Nanobody replacements against a bacterial GxxExxY protein

A histidine, with a lysine and a leucine close by, marked the site that this nanobody occupied on a bacterial GxxExxY protein. The site spread across several strands, an adjoining loop and the end of a helix. Every structure and outcome here came from computational prediction, and none was measured.

Target sequence: MEEKILYKDESYELVGCAYRVFNSLGYGDHERIYGNAYVIELEEKGFKFKRELCCRRFHKGKQVGKYFLDFLVKKEHHIVVELKVGREIHLRFKKQVLQYLQATGIRLGIIFLFSPSGVVFERIIL

Starting nanobody sequence: QVQLVESGGGLVQAGGSLRLSCAASGSISNIFFMGWYRQAPGKQRELVAAIIGKGLLIYADSVKGRFTISRDNAKNTVYLQMNSLKPGDTAVYYCNLEKKQGSRYADYWGQGTQVTVSS

Computed backbone of the complex, before any changes:
């Protein structure tokens, strides 16, 4: 059932990028540092990406909301990637990613948490 | 097979306005991302403004409030209205379109149009 692991190869490559960042840097750096290292990994693996996007929602010409997105990456498919530093992946992070997916039509987001005990990740599927 | 034709660039005095157009032709269903990048001499290409998904708008901080992106779906054309232009807006502006075709995305670029803002 191919639908069970959406975009399997791209997903595994993106997970690999996060593990290599953590294996190199360990825990304790500012979130921006992990983001900068992740860019290096994405470039080495041939992903195209847009970084630090502020996507704005409008109603009748007035801004009614915004979404901040760490990475929008692509080889064959667009995938949202969010990086966090901390102990756990909070529900609000998952809800924010799902909202991006719904607003854009993107089917997959991945949250990477750089924690004291290692990399934790969760896939969000639309 | 998408072709992008940019127009509307030129020379303008600071404080003036220009309207860029990017008309898309060919197989243009399922547009995911359509917008504008710019590149000034000696600088990296940067995203200026775009429409993504079903109507989310992206603006670079340096142009927010001065530039407005819009789309005419009947003509498959995106417009960039550039008001209150500054010399720092001088760059080649490139149209970019990404469309979904089945499970894949295709990426297209225009050849660029020069915008020059004189003081």
């Amino acid at each position: 059932m191919e639908e069970k692991i959406l975009y399997k190869d791209e997903s595994y490559e993106l997970v690999g990028c996060a593990y290599r960042v953590f294996n190199s840097l360990g825990y304790g750096d500012h979130e921006r540092i992990y983001g900068n290292a992740y860019v290096i990994e994405l470039e080495e693996k041939g992903f195209k990406f847009k970084r630090e996007l502020c996507c704005r929602r409008f109603h009748k010409g007035k801004q009614v909301g915004k979404y901040f997105l760490d990475f929008l990456v692509k080889k064959e498919h667009h995938i949202v990637v969010e990086l966090k530093v901390g102990r756990e992946i909070h529900l609000r992070f998952k809800k924010q990613v799902l909202q991006y997916l719904q607003a854009t039509g993107i089917r997959l987001g991945i949250i990477f948490l750089f924690s004291p005990s290692g990399v934790v990740f969760e896939r969000i599927i639309l | 097979q998408v072709q992008l034709v940019e127009s509307g660039g030129g020379l303008v005095q600071a404080g003036g306005s220009l309207r860029l157009s990017c008309a898309a032709s060919g197989s243009i269903s399922n547009i995911f991302f359509m917008g504008w990048y710019r590149q000034a001499p000696g600088k990296q290409r940067e995203l200026v403004a775009a429409i993504i998904g079903k109507g989310l708008l992206i603006y670079a901080d340096s142009v927010k409030g001065r530039f407005t992106i819009s789309r005419d779906n009947a003509k498959n054309t995106v417009y960039l209205q550039m008001n209150s232009l500054k010399p720092g807006d001088t760059a080649v502006y490139y149209c970019n379109l990404e469309k979904k075709q089945g499970s894949r995305y295709a990426d297209y670029w225009g050849q660029g149009t020069q915008v020059t803002v004189s003081s």

Residues were numbered sequentially along each chain, not by an antibody scheme. In the starting model, Phe32 of the binder's CDR1 nestled among target Leu72, His78, Thr104 and Ile106, while its neighbour Phe33 lay against target Lys50. CDR2 reached from the target's helix end at Ala103 and Thr104 to its strand around Cys55. In CDR3, Glu98 formed salt bridges with target Lys50 and Lys74 and a hydrogen bond with His78. Each design was built from and compared with the best so far, called the incumbent.

Design 1 made the CDR1 replacement Phe33Tyr, and predicted affinity fell sharply. The phenylalanine had rested on target Lys50, but with tyrosine the nanobody could not be placed reliably. Since the only addition was a hydroxyl, the ring's surroundings may have offered a polar group too little room or no suitable partner.

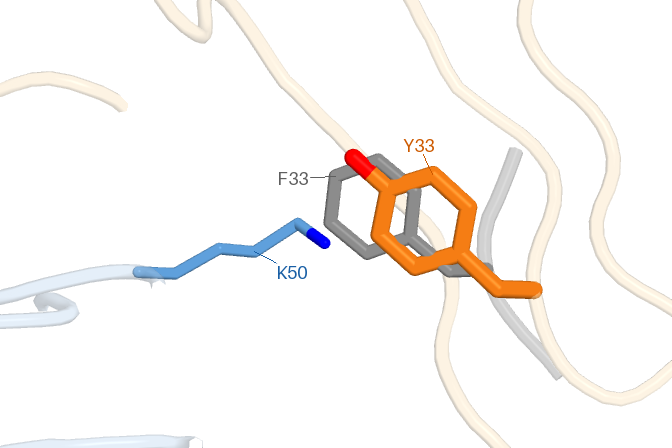
Phe33Tyr beside target Lys50, with the old side chain gray, the new one orange and target residues blue. Here and below, any dashes link polar atoms that lie close in one sampled model; a bond that most other predictions lack is treated as absent in the text.

Design 2 paired Phe32Gln in CDR1 with Lys54Ile in CDR2 and was predicted to be very harmful. No dependable binding mode remained. Glutamine probably suited the largely nonpolar patch around target Leu72 and Ile106 poorly. However, binder Lys54 had made a backbone hydrogen bond to target Ala103, and its replacement could also have contributed.

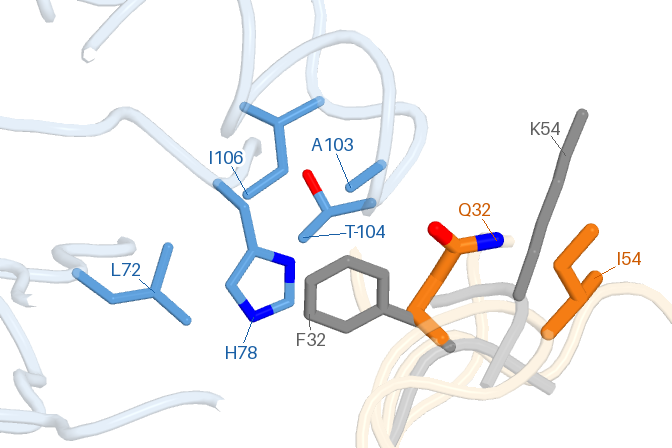
Phe32Gln and Lys54Ile laid onto the earlier pose, with target Leu72, His78, Ala103, Thr104 and Ile106.

With Phe33Gly and the CDR2 replacement Leu57Glu in design 3, predicted affinity fell. Glycine gave up the contact with target Lys50, which binder Tyr37 and Leu47 now touched, and binder Phe32 slipped off target Leu72. Glu57 preserved the leucine's backbone bond to target Arg56 and its contact with Phe58. The missing ring therefore seemed the likelier cause, although the two replacements were not tested separately.

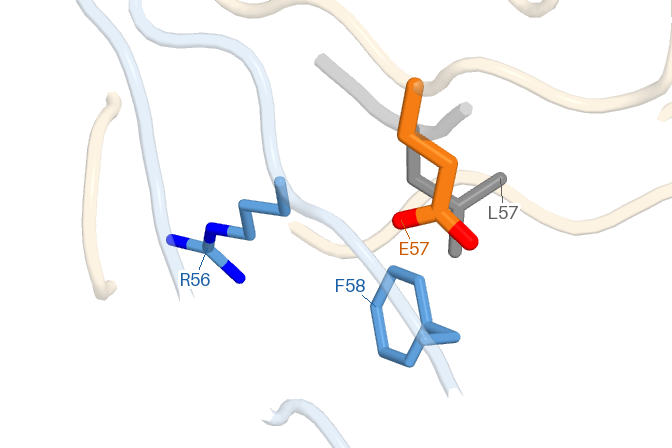
Leu57Glu with target Arg56 and Phe58.

Design 4 introduced Tyr105Trp in CDR3, and predicted affinity rose. The tyrosine had leaned on target His77 and His78. Tryptophan lay against target Lys74 and His78 and hydrogen-bonded to the backbone of Glu76. An indole offers a broad face and an NH donor, which plausibly let it cover the strand while reaching the loop. Elsewhere, binder Tyr37 gained a hydrogen bond to target Lys50, and binder Lys64 no longer sat near the like charge of target Arg56. This design became the incumbent.

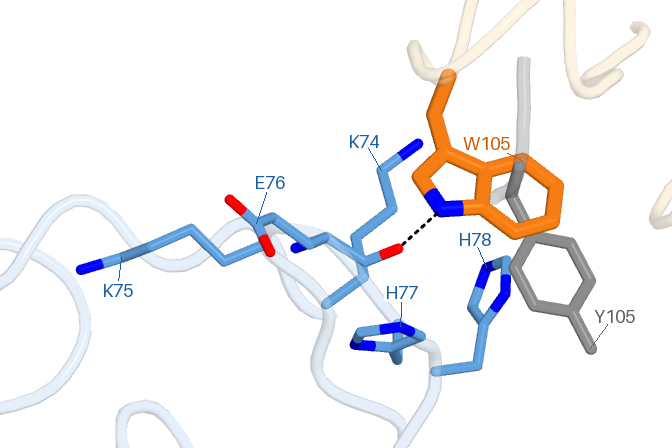
Tyr105Trp against the target stretch from Lys74 to His78.

Ile58Val in CDR2 and Ala106Val in CDR3, combined in design 5, were predicted to be helpful. Val58 touched target Leu53, Cys54 and Cys55 just as isoleucine had, and binder position 106 made no lasting target contact before or after. Binder Trp105 even lost its contact with target Lys74, so the contacts did not explain the gain. Both replacements were carried forward.

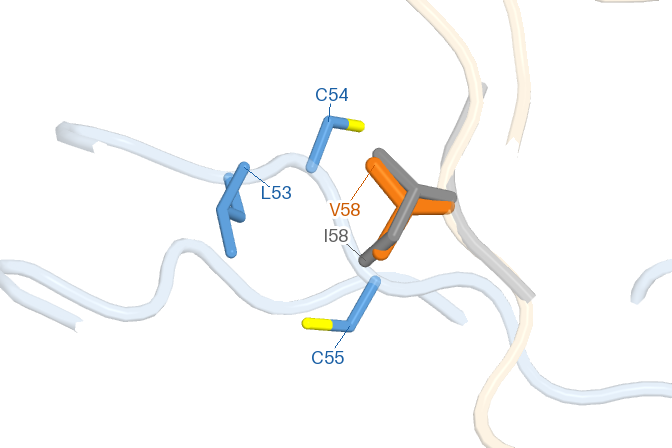
Ile58Val with target Leu53, Cys54 and Cys55.

Design 6 carried Phe32Ser and the CDR3 replacement Asp107Asn, and predicted affinity dropped steeply. In the incumbent, Phe32 had touched target Leu72, His78 and Ile106, and Asp107 had formed a salt bridge with target Lys74. The variant yielded no credible complex. Serine removed most of the nonpolar surface and asparagine removed the charge, and either loss could have mattered.

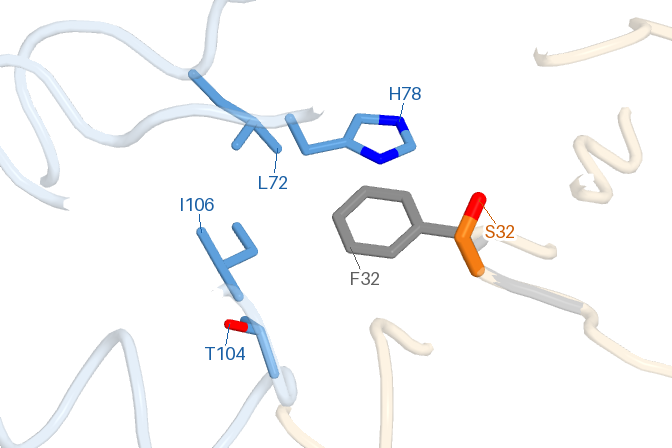
Phe32Ser laid onto the earlier pose, among target Leu72, His78, Thr104 and Ile106.

Design 7 combined Phe32Leu, Lys54Arg, Trp105Phe and Asp107Glu, a set predicted to be very harmful. Each was chemically conservative, yet the nanobody no longer settled into a clear position. Both rings that had touched target His78 were exchanged for smaller groups, and phenylalanine lacked the donor for the bond to target Glu76. The residues that had bonded to target Ala103 and Lys74 changed too, so no single cause could be assigned.

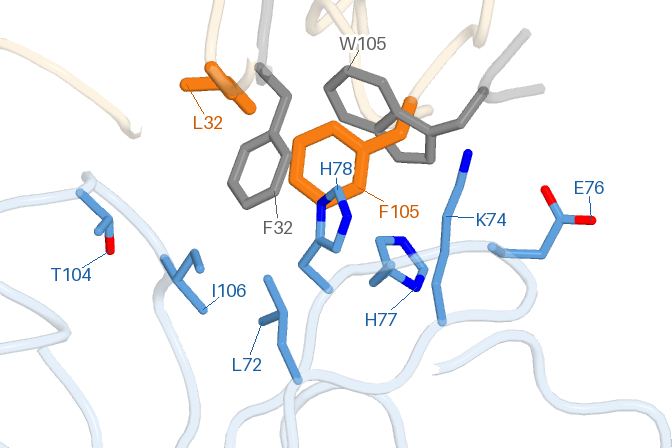
Trp105Phe and Phe32Leu with target residues including Leu72, Lys74, Glu76, His78 and Ile106.

Phe32Tyr, Gly53Lys, Lys54Arg and Gly55Ala came together in design 8, where predicted affinity fell a long way. Binder Gly53 had grazed target Ala103 and Thr104, and the backbones of binder Lys54 and Gly55 had bonded to that alanine. The variant's placement was too uncertain to read. Side chains on the glycines may have distorted this close-fitting turn, or the new hydroxyl at binder position 32 may have fitted badly.

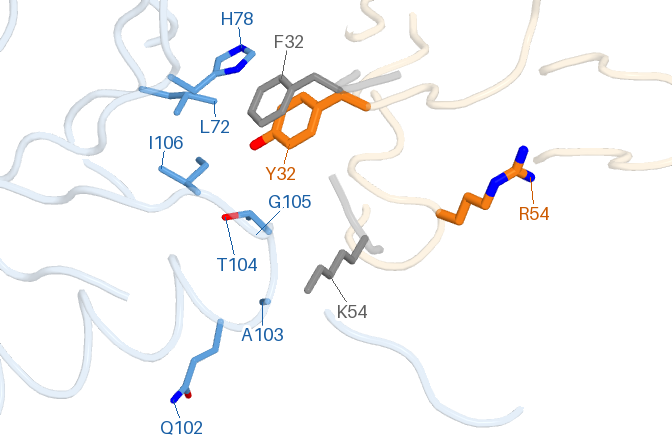
Phe32Tyr and Lys54Arg with target Leu72, His78 and the stretch from Gln102 to Ile106.

Design 9 brought Ile28Leu in CDR1, Ile52Leu and Leu57Pro in CDR2, and Gln101Glu in CDR3, and predicted affinity rose. Binder positions 28 and 101 had no persistent target contact in either form, and Leu52 kept the isoleucine's contacts with target Leu72 and Thr104. Proline, which has no backbone NH, lost the bond to target Arg56 and the contact with Phe58, and only brushed target Cys54 and Cys55.

Other contacts rearranged. Binder Lys54 moved its backbone bond from target Ala103 to Thr104, binder Gly55 lost its own bond to that alanine, and framework Asp61 came against target Phe68. A better seating of CDR2 may have outweighed the losses, but no one replacement could be credited. All four passed into the new incumbent.

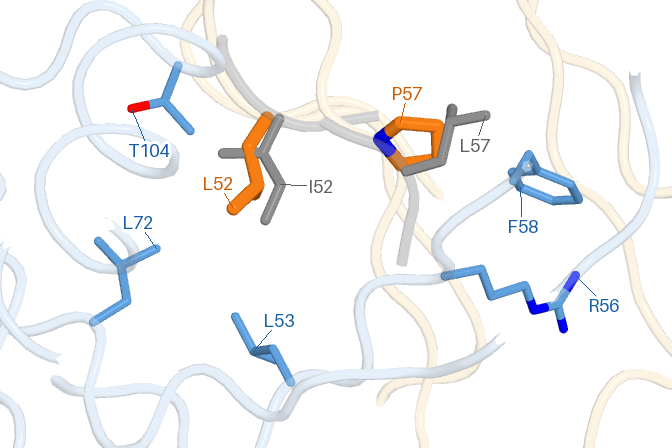
Ile52Leu and Leu57Pro with target Leu53, Arg56, Phe58, Leu72 and Thr104.

Design 10 joined Phe33Ala to the reversions Leu52Ile, Glu101Gln and Trp105Tyr, and was predicted to be harmful. Alanine no longer reached target Lys50, isoleucine kept target Thr104 but lost Leu72, and binder position 101 remained out of contact. Tyrosine still touched target Lys74 and His78, but neither it nor binder Lys100 bonded to the backbone of target Glu76. A regained salt bridge from binder Glu98 to target Lys50 apparently did not make up for these losses.

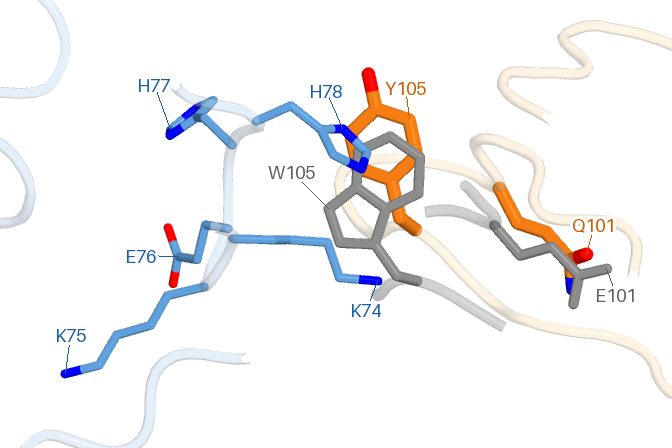
Trp105Tyr and Glu101Gln with the target stretch from Lys74 to His78.

Glu98Leu was the sole replacement in design 11, and predicted affinity fell sharply. The glutamate had paired with target Lys74 and hydrogen-bonded to His78. Leucine, though similar in size, could do neither, and no trustworthy complex emerged. This was the most direct evidence that the position needed a polar, probably acidic, partner for those two target residues.

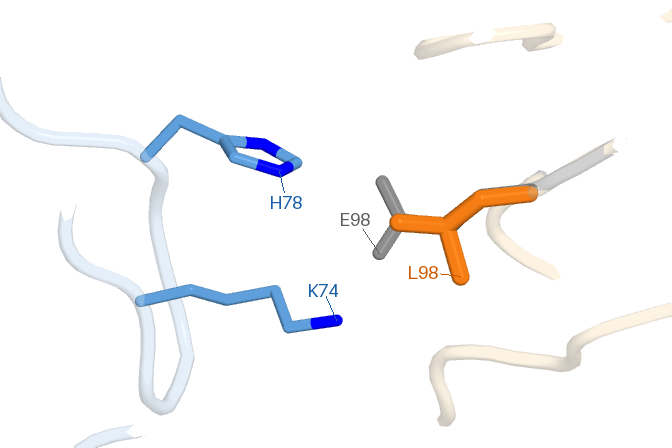
Glu98Leu laid onto the earlier pose, beside target Lys74 and His78.

For design 12, with Gly55Phe, Leu56Val, Glu98Leu and Trp105Phe, the prediction was a large fall in affinity. Binder Gly55 and Leu56 had sat at the target's helix end, while Glu98 and Trp105 had shared target Lys74 and His78. The variant found no well-defined position. Glu98Leu had been enough to do that alone, so little could be learned about the other three.

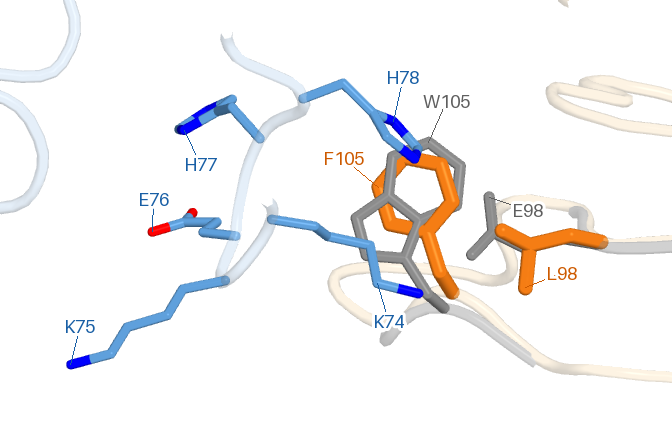
Trp105Phe and Glu98Leu laid onto the earlier pose, along target Lys74 to His78.

Design 13 contained Gly53Thr, Lys54Ser, Glu98Asp and Trp105Glu, which together were predicted to be very harmful. The two CDR2 residues had lain by target Thr104 and the two CDR3 residues by target Lys74 and His78, but their successors could not be located with confidence. Acidic side chains near the lysine were not sufficient in this combination. Aspartate may have been too short, and glutamate lacked the tryptophan's broad face.

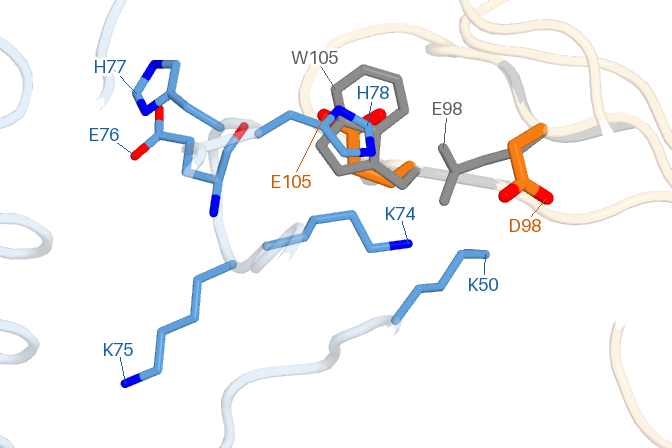
Trp105Glu and Glu98Asp laid onto the earlier pose, with target Lys50 and Lys74 to His78.

When design 14 coupled Phe32Leu with Val58Ile, predicted affinity fell steeply. Phe32 had occupied the patch of target Leu72, His78 and Ile106, and Val58 had touched target Leu53. The variant had no reliable binding mode. Because earlier incumbents had accommodated Ile58, suspicion fell mainly on Phe32Leu, suggesting that the patch needed a flat ring as well as nonpolar character.

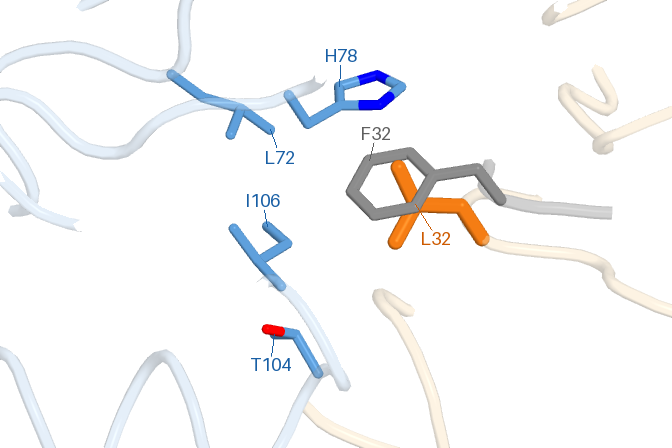
Phe32Leu among target Leu72, His78, Thr104 and Ile106.

Pro57Phe and Glu98Trp made up design 15 and were predicted to be strongly harmful. Phe57 restored the backbone bond to target Arg56 and the contact with Phe58, while Trp98 spread over target Phe49, Lys50, Leu72, Lys74 and His78. However, the glutamate's salt bridge and hydrogen bond were gone, binder Leu52 left target Leu72 and Thr104, and binder Lys54 lost its bond to that threonine. The added bulk seemed a poor exchange for those interactions.

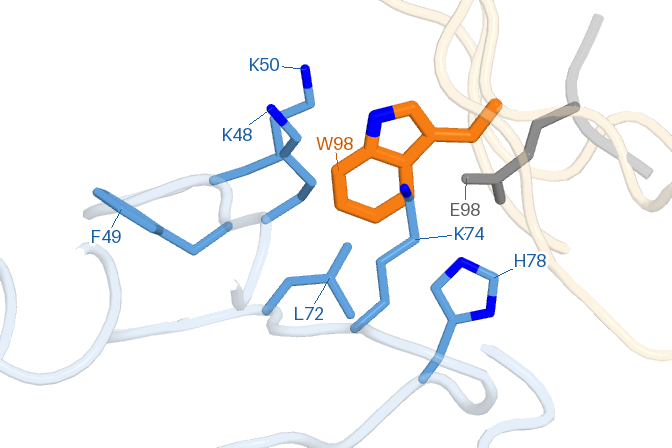
Glu98Trp with target Lys48, Phe49, Lys50, Leu72, Lys74 and His78.

Design 16 applied Phe33Glu, Val58Met, Tyr59Asp and Glu98His, and predicted affinity fell far below the incumbent's. In CDR2, Val58 had touched target Leu53, and Tyr59 had made a backbone bond with target Cys54 while resting on Arg56. No convincing complex formed. Losing the Glu98 salt bridge was a plausible cause, but the changes along this strand and the removal of the ring beside target Lys50 could also have contributed.

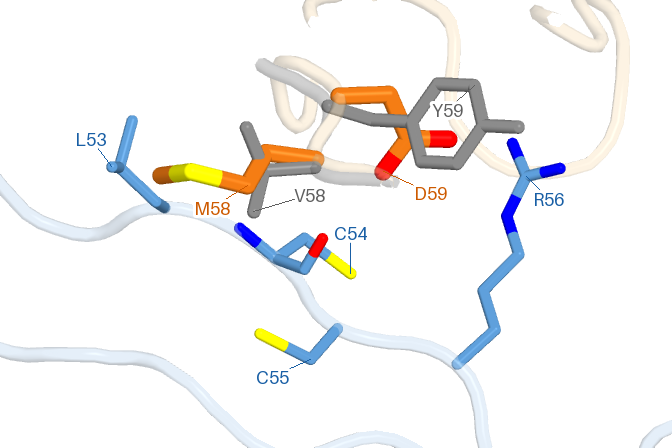
Val58Met and Tyr59Asp laid onto the earlier pose, beside target Leu53, Cys54, Cys55 and Arg56.

The best overall was design 9, with predicted affinity far above the start. It carried Ile28Leu, Ile52Leu, Leu57Pro, Ile58Val, Gln101Glu, Tyr105Trp and Ala106Val.

Final nanobody sequence: QVQLVESGGGLVQAGGSLRLSCAASGSLSNIFFMGWYRQAPGKQRELVAAILGKGLPVYADSVKGRFTISRDNAKNTVYLQMNSLKPGDTAVYYCNLEKKEGSRWVDYWGQGTQVTVSS

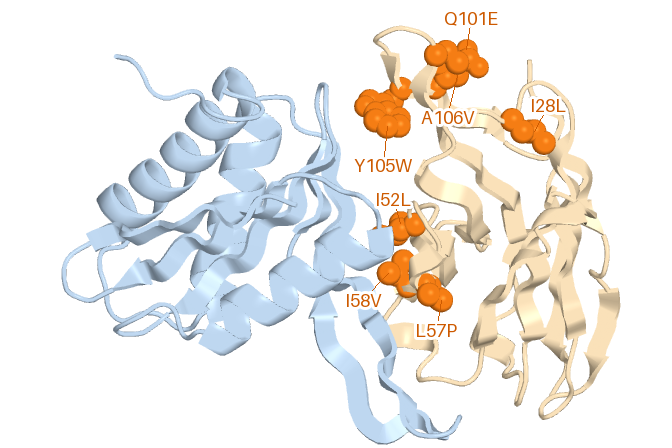
The whole final complex, with the target pale blue, the binder pale orange and side chains that differ from the start as orange spheres.

The predictions favored a binder that surrounded target His78 with three side chains. These were a glutamate at 98 that also paired with target Lys74, a tryptophan at 105 that bonded to the backbone of target Glu76, and a phenylalanine at 32 against target Leu72 and Ile106. Single replacements supported the first two, along with a phenylalanine at binder position 33 against target Lys50. The case for Phe32 was indirect, since every design that changed it fared far worse but also carried other replacements.

In CDR2, the favored model placed leucines at 52 and 56 against the target's helix end, kept glycines at 53 and 55, and used backbone bonds to hold target Thr104 and Cys54. Binder positions 57 and 58 allowed some variation. The predictions argued against nonpolar side chains at binder position 98 and tyrosine at 33. Less directly, they also argued against removing the ring at 32 or 33, shrinking the side chain at 105 or crowding the CDR2 glycines.